# Side-chain swaps in a minibinder against a gammaproteobacterial orphan protein

A phenylalanine in a proline-rich loop marked the binding site on the target, an orphan protein from Gammaproteobacteria. The starting design, an 89-residue minibinder, laid three helices against this loop and the neighboring helices. All complexes were modeled, and every binding outcome is a prediction drawn from them rather than a measurement.

Target sequence: MNSQQKSECPSFPAFPQSLNPIKKLKQRFKELWAQLDTLESTKKIVTGSLGQREVIDTGMFTSWKVKVKNLLVIACGENSQHFKAFIEGEKPSSMESEYSIKKRLGAIFEAAKEDFEGGYLVSLKQLVQAEFFESELEQAEELLNNKRWDIQIFFN

Starting binder: SIVKYIKSLYSKAKTGKMSKKEAKKQLKKVIRYLKRQIKNVKTNIKDVEELLREDPGNKQLKRILKQLKRVLKALKVILAFAKFVYKRV

Computed backbone of the complex, before any changes:
Amino acid sequence: MNSQQKSECPSFPAFPQSLNPIKKLKQRFKELWAQLDTLESTKKIVTGSLGQREVIDTGMFTSWKVKVKNLLVIACGENSQHFKAFIEGEKPSSMESEYSIKKRLGAIFEAAKEDFEGGYLVSLKQLVQAEFFESELEQAEELLNNKRWDIQIFFN
Amino acid sequence: SIVKYIKSLYSKAKTGKMSKKEAKKQLKKVIRYLKRQIKNVKTNIKDVEELLREDPGNKQLKRILKQLKRVLKALKVILAFAKFVYKRV
């Protein structure tokens, strides 16, 4: 028996005051996704002694990386696979260009964006479909169908 | 269950297991909770409607919106019941 330690009003679940934090994160993912496209448009072919290579705007790339890391901490957490993959992925391998790194980080960011959108929907769905509220829906229907509340409160 | 809790408060007050003053106090807490959840769910509905306008084909958002509206109706009914019981304790 598990109720003797609860002497007052039972703890009932609570709905969030707003979904503004989720909407702001969604907008931020959209903004940084668009900035990745802008970064791609800065690509240029540069010819050097070892042949041609693809370069992108270094300042813009650095800014984008910092913004994405901040977003991934807020949205996914410091211990998330997405954040850890991003931190590891920004490390160049031998002779790797910034453009190659940008492509890898872009893929990681896209995966994080997709999982964020899926994750908040699952959480919201779980809240509204919680077994607790299905019981309350049934009770509310019974109340609506009962013509005499002055009698009903005696019989349960 | 919120409804069952409301009924138990009434029963305890009428059988003397709880004072009328204490039962009214607990019913007021329930009423305050229900009003707060109704306000929050109304806001959640507006937020989901906004998200759905940006993604009109999202079937999961449509289902969530439908369920939120069902929850809102239920909370309003339970609130009315809580107020009815409060007056009769």

Each variant was built from the best design so far, the current lead. Swapped residues belong to the binder and their contact partners to the target. Because swaps came in groups, none could be credited alone.

## Q37->R, E54->Y, L61->I, R88->N

Binder Q37 hydrogen-bonded to the backbone of that loop phenylalanine, F15. E54 formed a salt bridge with K26, L61 touched L121, and R88 had no regular partner. Predicted engagement fell sharply, and no reliable pose emerged. Arginine may have been too long for the backbone bond.

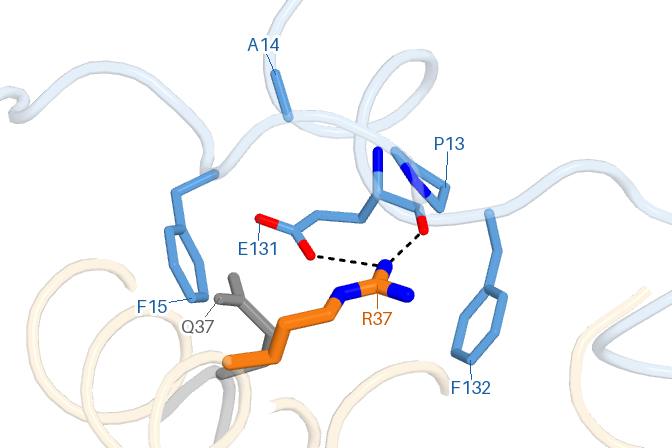
Q37->R near target A14, F15 and F132, with the old side chain gray, the new one orange and target residues blue. Each close-up shows one of several predicted models, with close polar atoms joined by dashes; the text goes by what most predictions agree on, which may be fewer bonds.

## K7->N, N58->Q, R70->A, V71->Q

Binder K7 touched N156, N58 grazed L121, R70 lay against L137, and V71 against F15. These swaps produced looser predicted binding. N7 kept its partner and Q58 settled on L121, but A70 nearly lost L137. Q71 left F15 for F133 and the V128 backbone, perhaps a poor exchange for nonpolar cover of the ring.

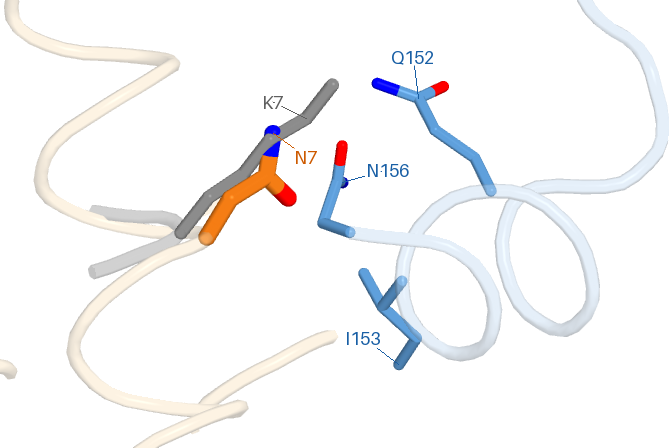
K7->N beside target Q152, I153 and N156.

## Q37->R, L51->T, E54->Q, R70->F

Binder Q37 held the F15 backbone, L51 lay against K23, K26 and Y120, E54 paired with K26, and R70 touched L137. The consequence was a large predicted loss, without a dependable pose. Arginine at 37 was again suspect, although threonine also offered less nonpolar reach at 51.

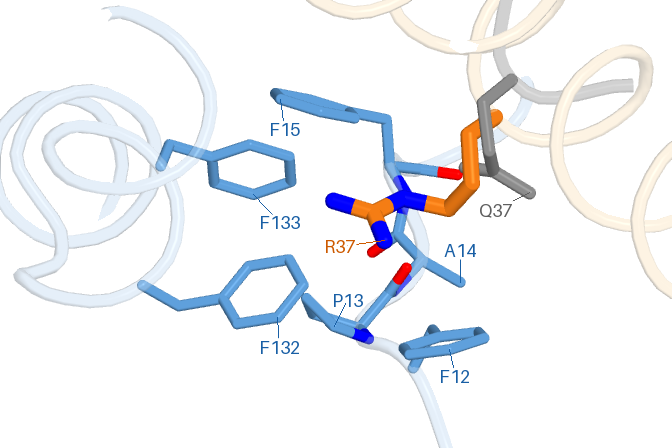
Q37->R near target P13, A14 and F15, with the variant laid onto the earlier design's pose.

## S1->K, D47->N, V48->E, A80->Y

Binder S1 hydrogen-bonded to E136, while D47 engaged both the L19 backbone and the charge of K23. V48 grazed L19, and A80 touched W149. The modeled complex formed far less readily, and its geometry was uncertain. Neutralizing D47 while placing a charge beside hydrophobic L19 was plausibly costly.

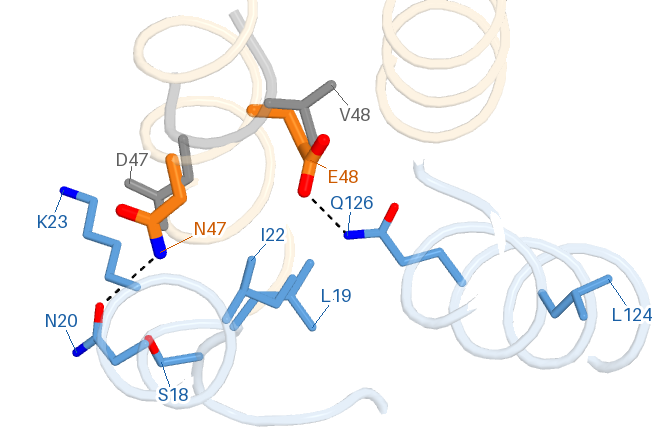
D47->N and V48->E near target L19, K23 and L124.

## K4->E, V30->I, L51->S, R88->K

Binder K4 and V30 grazed Q139 and C9, respectively, L51 met K23, K26 and Y120, and R88 was free. Predicted engagement was greatly reduced. S51 hydrogen-bonded to K26 but gave up leucine's packing, and binder D47 lost its bond to L19. New contacts of E4 with Q139 and K88 with I153 apparently could not compensate.

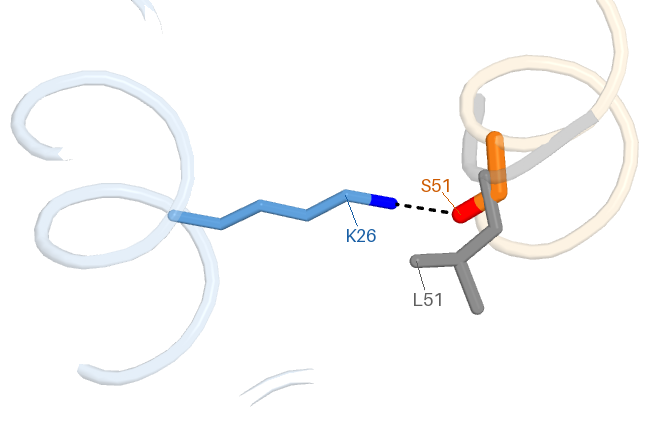
L51->S beside target K26, with the old binder laid onto the new pose.

## K7->M, Q26->R, E54->D, A80->K

Binder K7 touched N156, Q26 grazed C9, E54 paired with target K26, and A80 met W149. The swaps gave tighter predicted binding, and all four passed into the new lead. M7 reached L143, W149 and F154, probably suiting this hydrophobic patch better than lysine. R26 bonded to the target's S7 backbone, and K80 lay along L144. D54 lost the salt bridge, which therefore seemed dispensable.

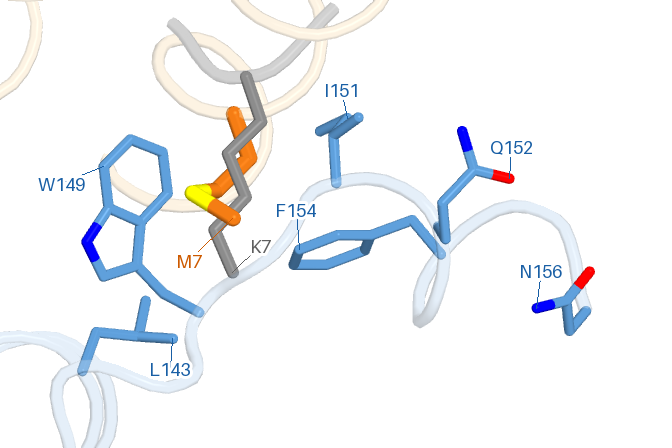
K7->M among target L143, W149, F154 and N156.

## I2->M, L51->Y, Q60->K, F81->M

Binder I2 sat against F12 and F132, L51 against K23 and K26, and F81 against L143 and L144, while Q60 hydrogen-bonded to K125. A large predicted loss followed, with no trustworthy pose. Tyrosine may have crowded position 51, and K60 may have repelled K125.

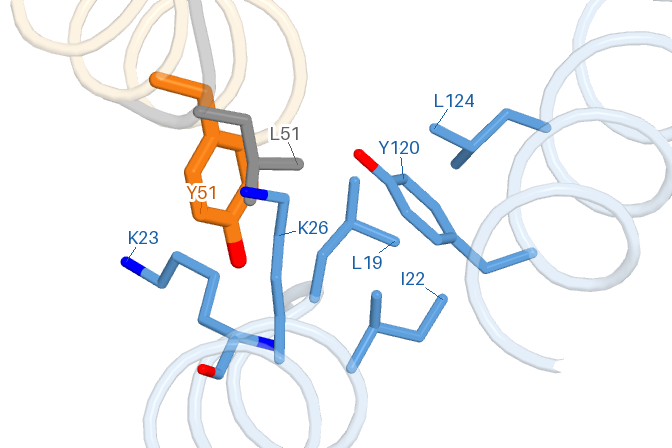
L51->Y near target K23, K26 and Y120, with the variant laid onto the earlier design's pose.

## S1->R, Y5->V, N44->V

Binder S1 bonded to E136 and N44 to the P16 backbone, while Y5 covered C9, P10 and F12. The complex was predicted to form less readily, and the pose shifted. R1 held E136 through its backbone, V5 retained only F12, and V44 met L19. Valine's side chain cannot hydrogen-bond, which likely loosened the grip on the loop.

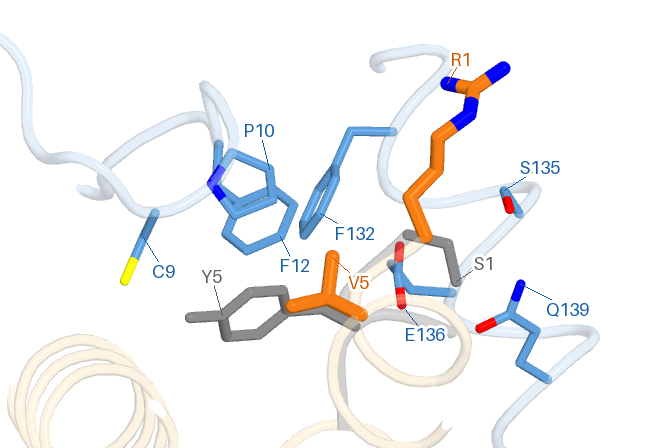
S1->R and Y5->V near target C9, P10, F12 and E136.

## K4->R, V48->I, F81->I

Binder K4 and V48 only brushed Q139 and L19, whereas F81 rested on L143 and L144. Modeled engagement was reduced relative to the current lead. R4 remained marginal and I48 reached L19, but I81 merely skimmed A140, L143 and W149. Isoleucine branches close to the backbone and may have fitted this surface poorly.

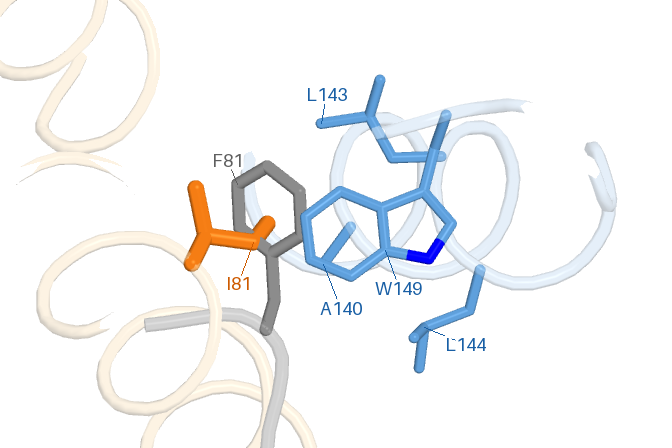
F81->I facing target A140, L143, L144 and W149.

## S11->K, L34->N, F81->L

Binder S11 and L34 lacked lasting contacts, and F81 lay on L143 and L144. Predicted binding tightened, and this variant became the current lead. L81 kept both leucines and added A140, suggesting a closer fit to the helix face. K11 reached I153, and binder V77 gained E141. N34 made no steady contact.

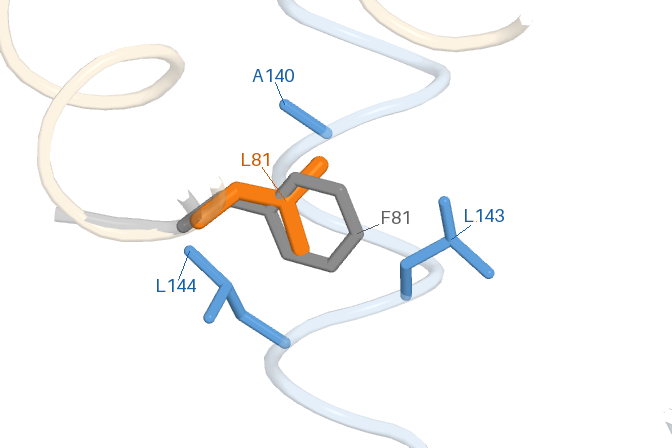
F81->L facing target A140, L143 and L144.

## K14->E, A74->S, L81->F

Binder K14 touched F154, A74 met F133 and L137, and L81 covered A140, L143 and L144. The result was a large predicted loss. E14 disengaged, polar S74 retained only glancing contacts, and F81 moved toward W149 and I153. Phenylalanine had served in earlier leads, so the lost packing at 14 and 74 probably contributed.

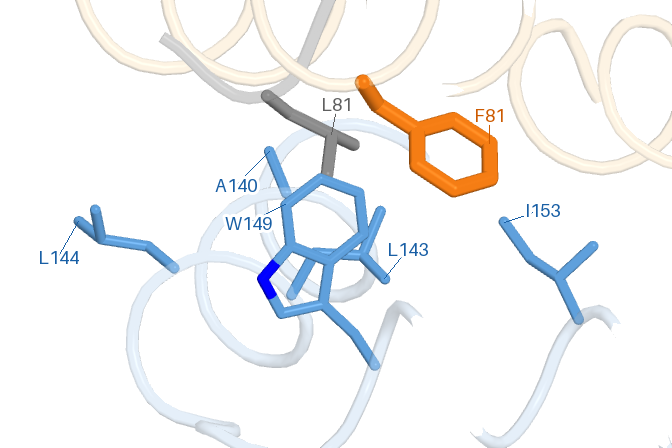
L81->F among target A140, L143, L144, W149 and I153.

## Q37->N, L51->F, L52->I, L81->F

Binder Q37 bonded to the F15 backbone, L51 met K23 and K26, L52 had no partner, and L81 covered A140, L143 and L144. The modeled complex formed much less readily. F81 kept those partners, but N37 lost the backbone bond, and F51 left K23 for F116, E117 and L124. Side-chain length seemed to matter at both 37 and 51.

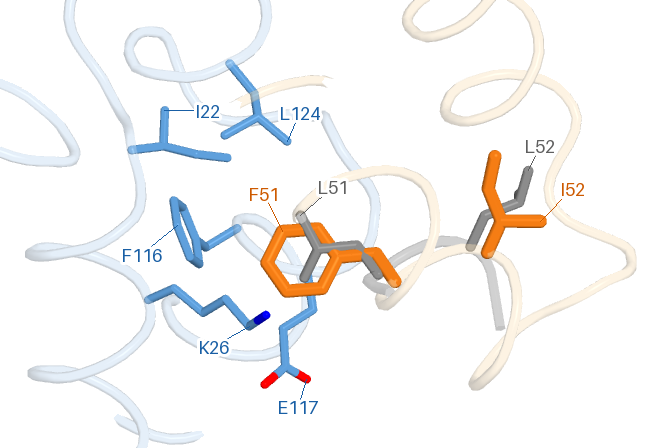
L51->F and L52->I near target K26, F116, E117 and L124, with the old binder laid onto the new pose.

## I2->E, R70->E, L75->F

Binder I2 nestled against F12 and F132, R70 now formed a salt bridge with E134, and L75 touched F133. Predicted engagement dropped steeply. F75 added F15, but E2 abandoned its aromatic partners for P13, and E70 lost the bridge. Acidic groups likely suited neither the rings nor the target's glutamate.

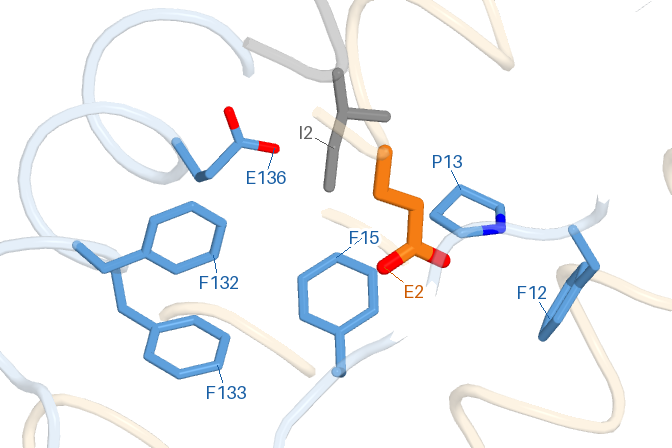
I2->E near target F12, P13, F132 and E136.

## R26->K, V48->M, L81->I

Binder R26 no longer had a steady partner, V48 grazed L19, and L81 covered A140, L143 and L144. These swaps produced much looser predicted binding and a shifted pose. M48 reached L19 and L124, while I81 kept only a faint contact with L143. As before, isoleucine packed poorly here, although a bulkier residue 48 accompanied it both times.

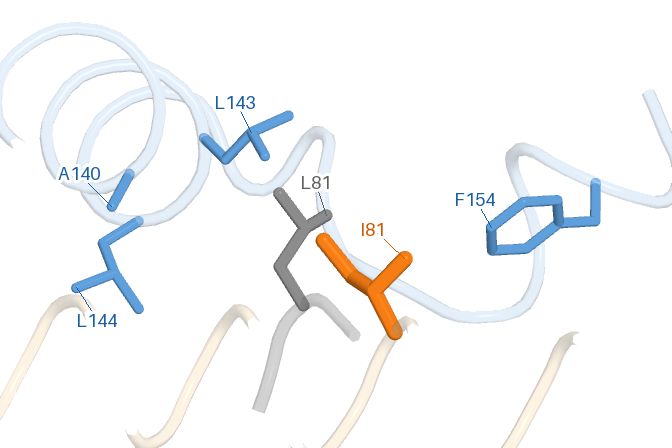
L81->I near target A140, L143, L144 and F154.

## R26->Q, R32->F, D47->E

Binder R26 and R32 made no stable contacts, while D47 held the L19 backbone and paired with K23. The outcome was a predicted loss. Q26 bonded to the target's S7 backbone, and F32 stayed free. E47 kept L19 and K23 and gained S18, but its salt bridge vanished, suggesting that length mattered as well as charge.

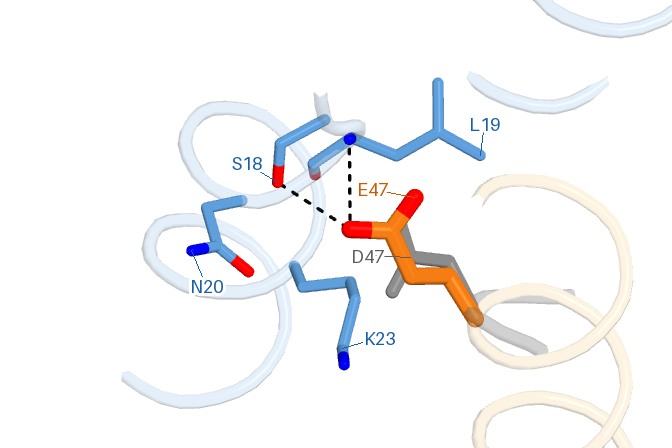
D47->E beside target S18, L19 and K23.

## What the predictions favor

The best design carried K7->M, S11->K, Q26->R, L34->N, E54->D, A80->K and F81->L. It was predicted to bind better than the start, with a confidently modeled interface.

Final binder: SIVKYIMSLYKKAKTGKMSKKEAKKRLKKVIRYNKRQIKNVKTNIKDVEELLRDDPGNKQLKRILKQLKRVLKALKVILKLAKFVYKRV

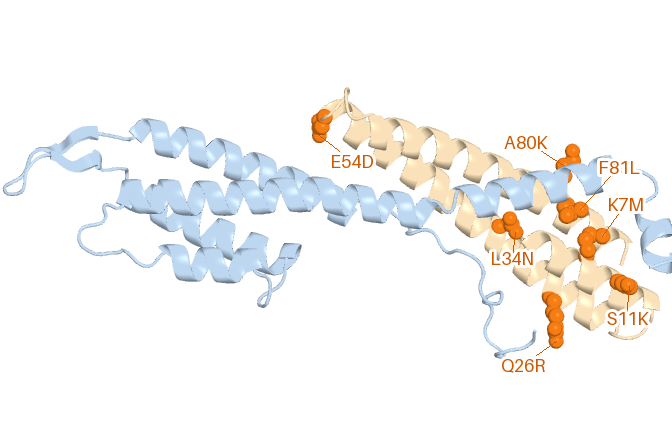
The final complex, with the target pale blue, the binder pale orange and side chains that differ from the start as orange spheres.

Along the target's F15–L19 loop, the predictions favored backbone hydrogen bonds from binder Q37, N40, N44 and D47, with V41 and V71 covering the F15 ring. Target K23 was best met by aspartate at 47 and leucine at 51, and target E134 by arginine at 70.

The rest of the site mainly favored nonpolar side chains of moderate size. Binder I2 met F12 and F132, A74 met F133 and L137, M7 reached L143 and W149, and L81 covered A140, L143 and L144.

With the caveat that no swap was tested alone, the predictions argued against acids at binder positions 2, 14, 48 and 70, and against isoleucine at 81. They also disfavored a longer or shorter side chain at 37, small polar or aromatic residues at 51, and trading a backbone hydrogen bond on the loop for extra packing.